# Side-chain substitutions in a nanobody directed at a bacterial histidine kinase

The target was a bacterial histidine kinase, possibly a single domain of it, with the sequence: MPAEAGIAAQRAGLQSLIDEEESRLEAPGFTGDNLLAEPHRPLTPETMRLLSGLLAELYANIAKHAAPHAWYAVTISFDRRHVIISASDVLKDEAVRHGLGSGLKRYRTVIESMSGTFDITDDSDNWNANITIPLSVTRR

The starting nanobody, numbered sequentially along the chain like the target, was: QVQLVESGGGLVQAEGSLRLSCLVSGDVFKILFQGWYRQAPGKQREFVARINSRGGIDYADSVRGRFTISKDNSKKTLYLQMGSLQPEDTAVYYCRLMSYNFYWGQGTQVTVSS

Predicted starting complex, target first:
């Protein structure tokens, strides 16, 4: 079916992007994992573009914060109305904590303007991002 | 509802041993990894040990060679065997589980006296 082939292609594209980002992080010694669910319906080109850019920025942020011997994780799941993204790392023991970078601030603005949520918790030992993006899909 | 419950903490003399357990209750969909973290008074929570879904294990340098992480999937339990304990190991120890969501336990106190 065309819709199912589109979903498979989109999932493969997102997985390929995640694999590339993780490969880039392996060189400086970061270790992590991912969990990418399958979308329930095809995503719009706009949503795919937003996800791709957001993921690249999240991985860049992990590179700034994570302790190399600690594990980071990025997960992407879907409910019927949202894409749900979670990212987590363990802050470097010696690292100075930094506020939300300009790249992530821009994504937060975009996502919140479309009634999504973008929550960052940056406690003494963990950086966590919990992000929801509303899906623009035709209901049947 | 997923819950993590740590046990096995307590007071121990330096050079002693303790074994921590973390029981996972509830249904967890697709586990990425499980691990142990600790927080000493006045310090940031720090990584201790982690085991991933493929069986890979990583340790903080401060505990490598002294601590051993393991799990028993049939009992839904993560373990931390701590040996050669020193006063600097005194902390609240937390279990963490990562899947599509991230979960923390409530912690168990380990106190190592000199």
């Amino acid at each position: 079916m065309p819709a199912e082939a589109g979903i498979a292609a989109q999932r493969a594209g997102l997985q390929s992007l995640i694999d590339e980002e993780e490969s880039r992080l392996e060189a400086p010694g970061f270790t992590g994992d991912n969990l990418l669910a399958e979308p329930h319906r095809p995503l719009t080109p706009e949503t795919m573009r937003l996800l791709s850019g957001l993921l690249a920025e999240l991985y860049a942020n992990i590179a700034k914060h994570a302790a190399p011997h600690a594990w980071y994780a990025v997960t992407i799941s879907f409910d019927r109305r949202h894409v749900i993204i979670s990212a987590s790392d363990v802050l470097k023991d010696e690292a100075v904590r930094h506020g939300l970078g300009s790249g992530l601030k821009r994504y937060r603005t975009v996502i919140e303007s479309m009634s999504g949520t973008f929550d960052i918790t940056d406690d003494s030992d963990n950086w966590n991002a919990n992000i929801t993006i509303p899906l623009s899909v035709t209901r049947r | 509802q997923v819950q993590l419950v740590e046990s096995g903490g307590g007071l121990v003399q330096a050079e002693g041993s303790l074994r921590l357990s973390c029981l996972v209750s509830g249904d967890v969909f697709k586990i990425l990894f499980q691990g142990w973290y600790r927080q000493a008074p006045g310090k940031q929570r720090e990584f201790v040990a982690r085991i991933n879904s493929r069986g890979g294990i990583d340790y903080a340098d401060s505990v490598r060679g002294r601590f051993t992480i393991s799990k028993d999937n049939s009992k839904k339990t993560l373990y931390l065997q701590m040996g050669s304990l020193q006063p600097e190991d005194t902390a609240v120890y937390y279990c963490r589980l990562m899947s599509y969501n991230f979960y923390w336990g409530q912690g168990t106190q380990v106190t190592v006296s000199s």

All structures and binding outcomes described here were computed by a predictive model rather than measured.

## CDR1, CDR3 and the surface around target Leu35

The first mutant combined K30R in CDR1 with R54K in CDR2. Lys30 had packed against target Leu35, while Arg54 had only grazed target Trp71. Predicted binding was essentially unchanged, and the starting sequence remained the working design. Arg30 still lay on Leu35, Lys54 found no steady partner, and the binder's Leu32 and Met98 gained contacts with target Ala73 and Ser88, respectively. Both exchanges preserved a long, positively charged side chain, which may explain their neutrality.

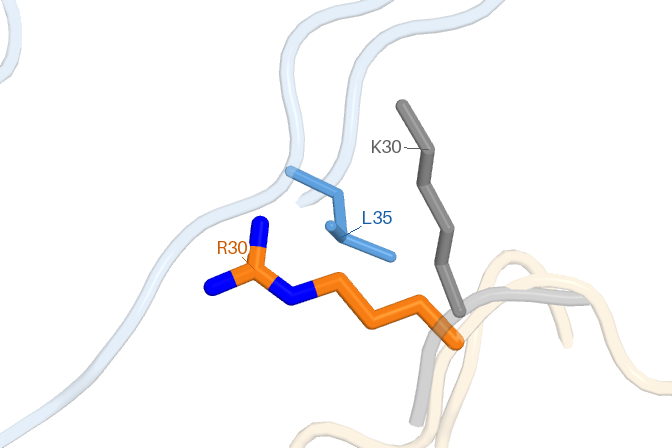
K30R beside target Leu35, with the old side chain in gray, the new one in orange and the target in blue. These views use one predicted model apiece and draw its polar contacts as dashes; the text counts only contacts that most of the models share.

Q34E in CDR1 was paired with Y100F in CDR3. Gln34 had no stable target contact, whereas Tyr100 packed on target Leu35, Ala37 and Ser77 and formed a backbone hydrogen bond to Thr75. The mutant ranked higher and became the working design. Phe100 kept those contacts and added target Leu36 and Ile76, while Glu34 made none. Elsewhere, binder Lys30 gained a salt bridge to target Asp33, and binder Arg96 lost its hydrogen bond to target Asn126. Removing the hydroxyl plausibly suited this largely nonpolar patch, although Q34E may also have contributed.

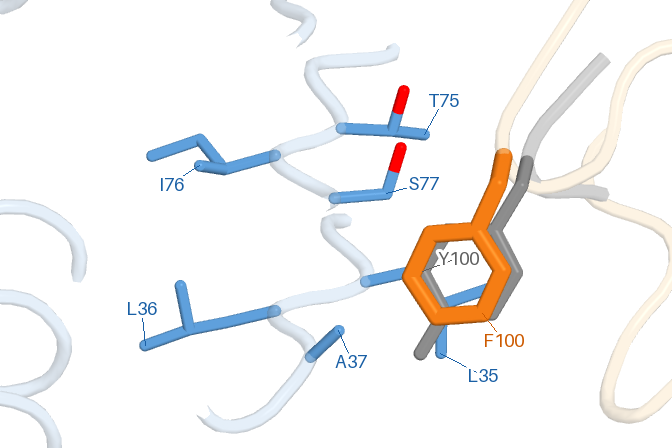
Y100F with target Leu35, Leu36, Ala37, Thr75, Ile76 and Ser77.

## CDR3 and the target's strands

L32Y and F102W enlarged two side chains: Leu32 in CDR1, which had rested on target Asp33 and Ala73, and Phe102 in CDR3, which had rested on target Ser88. Predicted affinity fell sharply. The nanobody could no longer be placed on the target with confidence, so crowding by either larger ring was only a possible explanation.

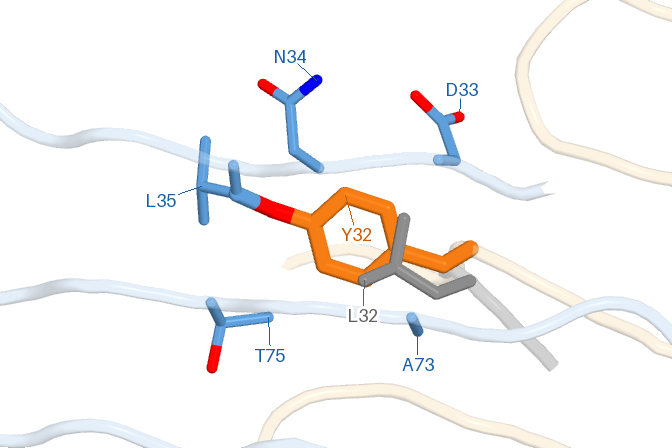
L32Y with target Asp33, Asn34, Leu35, Ala73 and Thr75.

Two CDR3 positions changed in the R96F and F100I mutant. Arg96 had formed a salt bridge with target Asp123, and Phe100 had covered the patch comprising Leu35 to Ala37, Ile76 and Ser77. This mutant was expected to be a much weaker binder, and it yielded no reliable model of the complex. Phenylalanine could not have replaced the charge pairing, but the effect of isoleucine was inseparable from that loss.

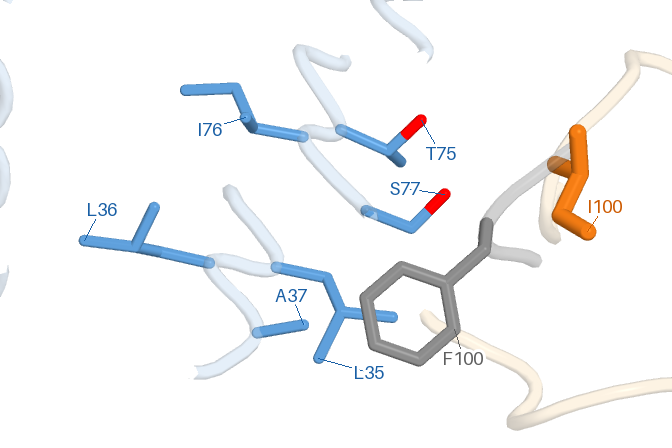
F100I with target Leu35 to Ala37 and Thr75 to Ser77.

N101D and F102T altered neighboring CDR3 residues, of which Asn101 had no lasting target contact and Phe102 lay against target Ser88. The mutant ranked far lower. Its binding orientation was uncertain, leaving open whether the added negative charge or the smaller, more polar residue at 102 was responsible.

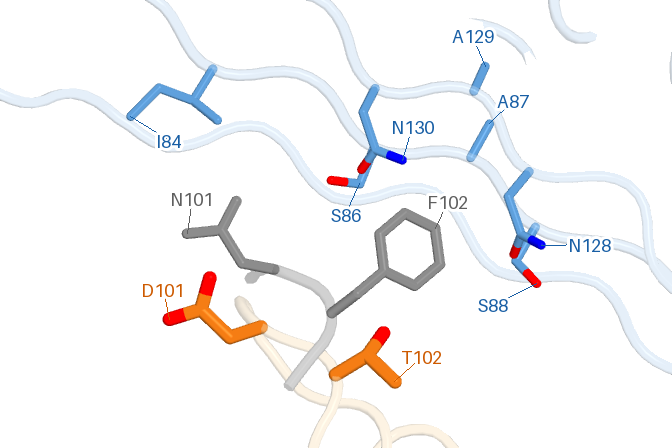
F102T and N101D with target Ile84, Ser86 to Ser88 and Asn128 to Asn130.

R54I and F100L placed aliphatic side chains where Arg54 had packed on target Trp71 and Phe100 on the Leu35 patch. Predicted binding was weaker. No dependable arrangement of the two proteins emerged, so neither substitution could be singled out.

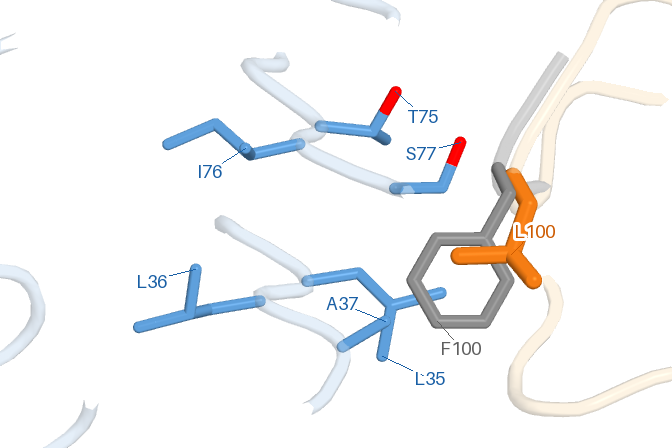
F100L with target Leu35 to Ala37 and Thr75 to Ser77.

R96S, made alone, replaced the arginine that paired with target Asp123. Predicted affinity was lower, and the position of the nanobody was again unresolved. Serine is short and uncharged, so this result, together with the mutant containing R96F, suggested that the site needed arginine's reach and positive charge.

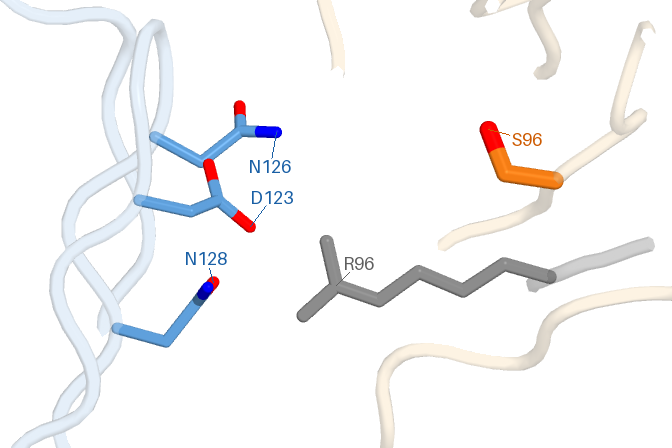
R96S with target Asp123, Asn126 and Asn128.

L32Y was next combined with F102S, changing the leucine on target Asp33 and Ala73 and the phenylalanine on target Ser88. Predicted binding was much weaker, with no trustworthy placement. The recurrence of Tyr32 cast suspicion on it, but both mutants carrying it had also lost Phe102.

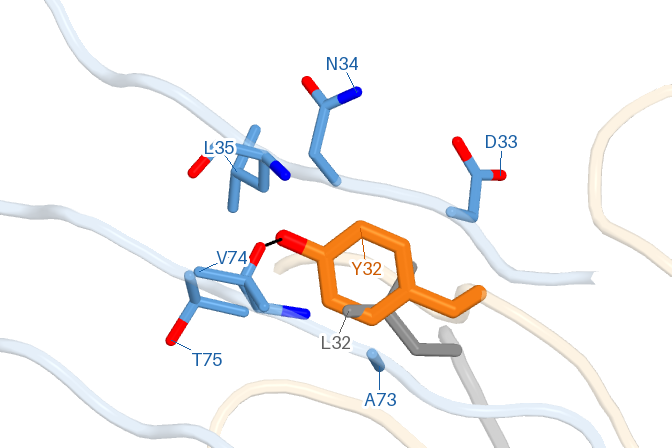
L32Y with target Asp33 to Leu35 and Ala73 to Thr75.

R54N accompanied F100L in another mutant, again replacing the arginine on target Trp71 and the ring on the Leu35 patch. It ranked lower, and its binding mode could not be established. Polar and nonpolar residues at 54 had thus fared alike, consistent with a cost from losing Arg54, introducing Leu100, or both.

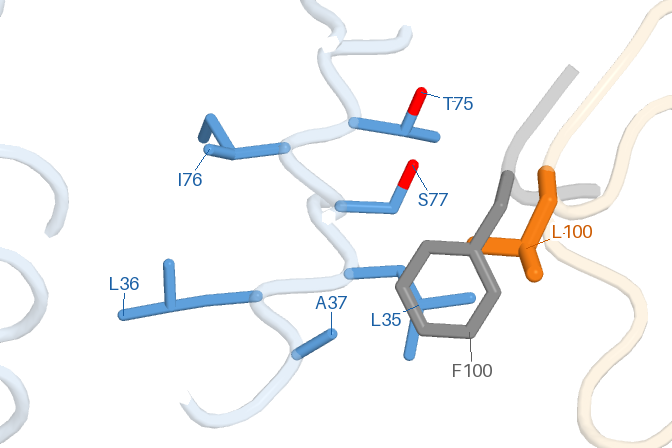
F100L with target Leu35, Leu36, Ala37, Thr75, Ile76 and Ser77.

## Packing between the loops and the strands

F33M in CDR1 was introduced with N101S in CDR3. Phe33 had packed on target Ser88, and Asn101 had made no persistent contact. Predicted affinity rose, and both substitutions entered the working design. Met33 packed on target Trp71 instead, whereas Ser101 remained without a partner. Flexible methionine may have fitted well against the indole ring, although an indirect effect of Ser101 on the loop could not be excluded.

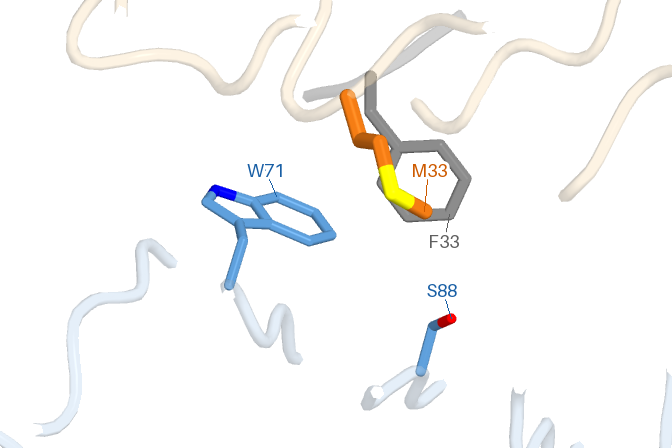
F33M with target Trp71 and Ser88.

F29N in CDR1 and F100A in CDR3 removed two rings that had touched target Leu35, the second also spanning Leu36, Ala37, Ile76 and Ser77. The mutant ranked about the same and was not retained. Asn29 still touched Leu35, while Ala100 gave up the packing and made a backbone hydrogen bond to target Ser77. Target Thr75 gained a backbone hydrogen bond from binder Ser99 and packing from binder Leu32. These contacts may have compensated, and a ring at 100 was apparently not indispensable.

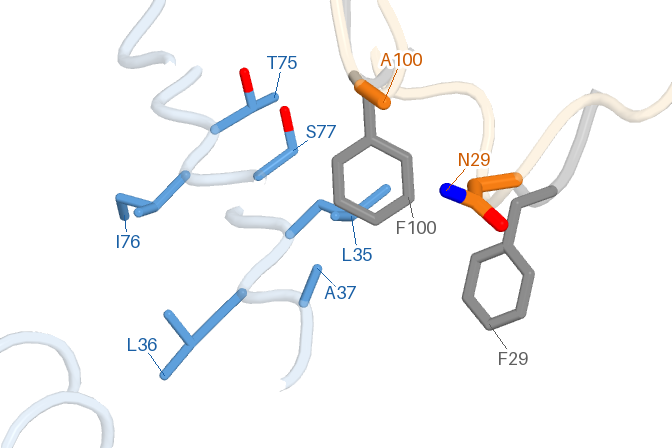
F100A and F29N with target Leu35 to Ala37 and Thr75 to Ser77.

F102I changed only Phe102, which by this stage lay across target Ser86, Ser88, Asn128 and Asn130. Predicted binding was far stronger, and the mutant became the working design. Ile102 packed on Asn128 alone, but binder Arg96 gained a hydrogen bond to target Ser88, and binder Arg50 and Ser53 gained packing on target Val90 and Trp71, respectively. The compact, β-branched hydrophobic side chain may have let the nanobody settle more closely, improving contacts well beyond the substituted position.

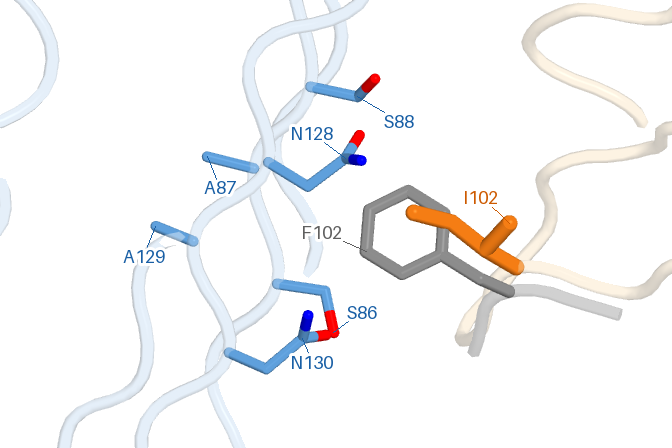
F102I with target Ser86 to Ser88 and Asn128 to Asn130.

## CDR2, CDR3 and the surface around target Trp71

R50Y in CDR2 was combined with I102L. Arg50 had packed on target Val90 and formed a salt bridge with Asp125, while Ile102 had contacted target Asn128. Predicted affinity dropped steeply. Tyr50 packed on target Trp71 and hydrogen-bonded to its backbone, and Leu102 scarcely reached Asn128. Binder Tyr37 shifted from target Ser124 to Asn126, and binder Ser53 and Arg96 lost their packing on target Trp71 and Asn126, respectively. The missing salt bridge was a likely cause, though leucine's different branching may have added to it.

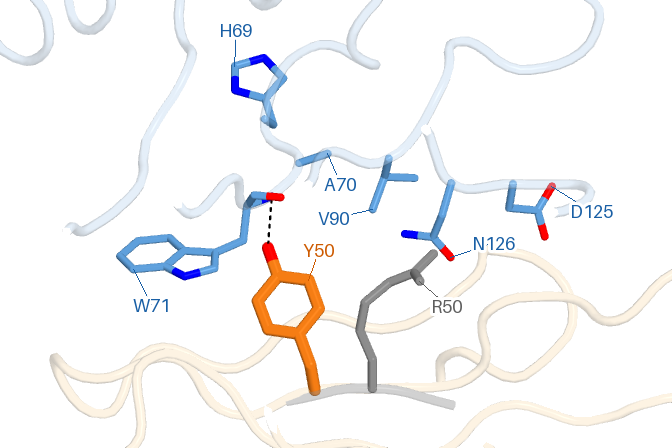
R50Y with target His69, Ala70, Trp71, Val90, Asp125 and Asn126.

The single substitution R54L replaced an arginine that now both packed on target Trp71 and formed a salt bridge with target Glu26. The mutant ranked far lower. Leu54 kept the Trp71 contact but could not pair with Glu26. The salt bridge from binder Arg50 to target Asp125 also disappeared, as did the packing of binder Tyr37 on Ser124 and Arg96 on Asn126. The charge at 54 therefore seemed to help hold the wider interface in place.

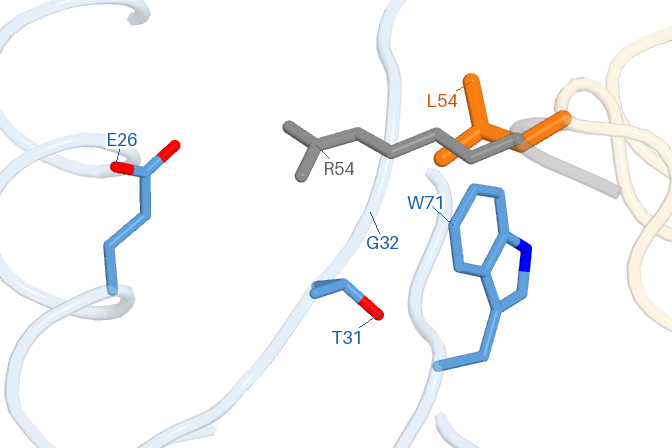
R54L with target Glu26, Thr31, Gly32 and Trp71.

R54S and F100Y altered the arginine engaging target Glu26 and Trp71 and the phenylalanine covering the Leu35 patch. A much weaker binder was predicted. Ser54 made no steady contact, Tyr100 lacked the packing on target Leu36 and Ile76, and binder Leu32 lost its backbone hydrogen bond to target Trp71. Since R54L alone had been very costly, losing the arginine may have explained much of this result.

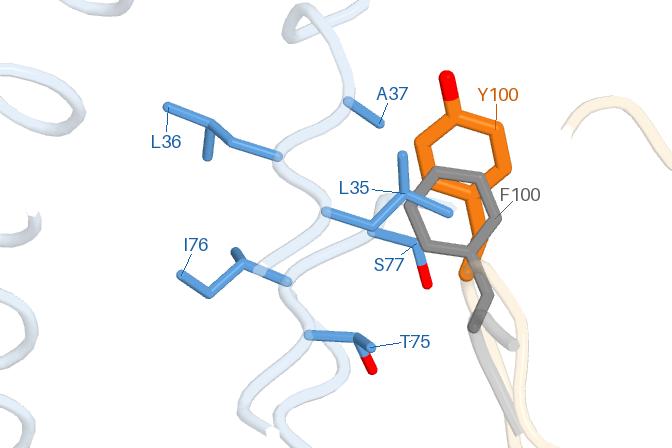
F100Y with target Leu35 to Ala37 and Thr75 to Ser77.

F100M was examined alone, replacing the ring that packed on target Leu35, Leu36, Ala37, Ile76 and Ser77. Predicted affinity was lower. Met100 retained only Leu35, Ser77 and the backbone hydrogen bond to Thr75, although binder Lys30 gained a hydrogen bond to the backbone of target Asn34. Methionine probably covered the patch less well without prompting the compensating backbone contacts seen with alanine.

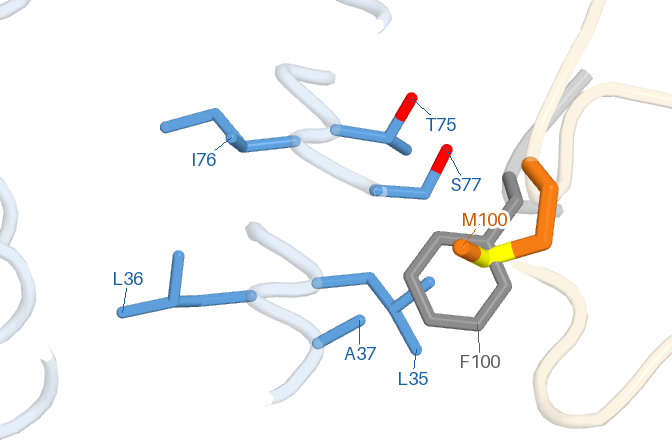
F100M with target Leu35 to Ala37 and Thr75 to Ser77.

R50Y and R54V replaced both CDR2 arginines, which had paired with target Asp125 and Glu26 and packed on Val90 and Trp71, respectively. The mutant was expected to be a far weaker binder. Both new residues packed on Trp71, and Tyr50 also touched Val90 and hydrogen-bonded to the Trp71 backbone. Binder Tyr37, Ser53 and Arg96 changed contacts as in the earlier R50Y mutant. The new packing apparently could not make up for the lost salt bridges.

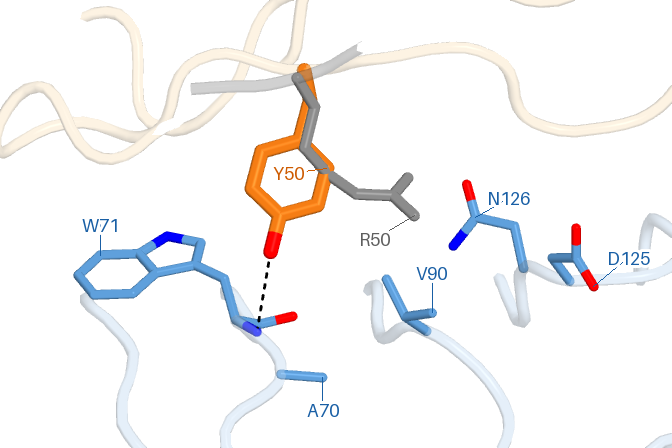
R50Y with target Ala70, Trp71, Val90, Asp125 and Asn126.

## Requirements of the binding site

The best design carried F33M, Q34E, Y100F, N101S and F102I. It ranked far above the starting nanobody, and its interface was modelled with confidence.

Its sequence was: QVQLVESGGGLVQAEGSLRLSCLVSGDVFKILMEGWYRQAPGKQREFVARINSRGGIDYADSVRGRFTISKDNSKKTLYLQMGSLQPEDTAVYYCRLMSFSIYWGQGTQVTVSS

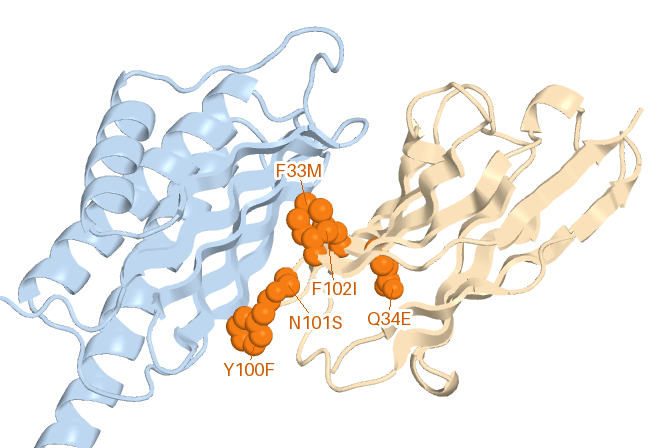
The final complex, with the target in pale blue, the binder in pale orange and the side chains that differ from the start as orange spheres.

The predictions favored long, positively charged binder side chains opposite the target's acidic residues: Arg54 at Glu26, Arg96 at Asp123, Arg50 at Asp125 and Lys30 at Asp33. Single substitutions supported the first two, whereas Arg50 was changed only in combination and Lys30 only to arginine. Lysine was tolerated at 54, but in a design where that position had no salt bridge.

Among the nonpolar contacts, the predictions favored phenylalanine at 100 on the target patch around Leu35 and Ile76, although alanine was tolerated alongside F29N. They also favored compact isoleucine at 102 against target Asn128 and, less certainly, methionine at 33 against target Trp71. Leu32 and Met98 completed the packing around target Ala73.

The changes to avoid were neutral replacements for the three arginines, even those that preserved packing, and methionine at 100. Tyrosine at 32, leucine or isoleucine at 100, and tryptophan, leucine or small polar residues at 102 also accompanied weaker predicted binding, though only in double mutants.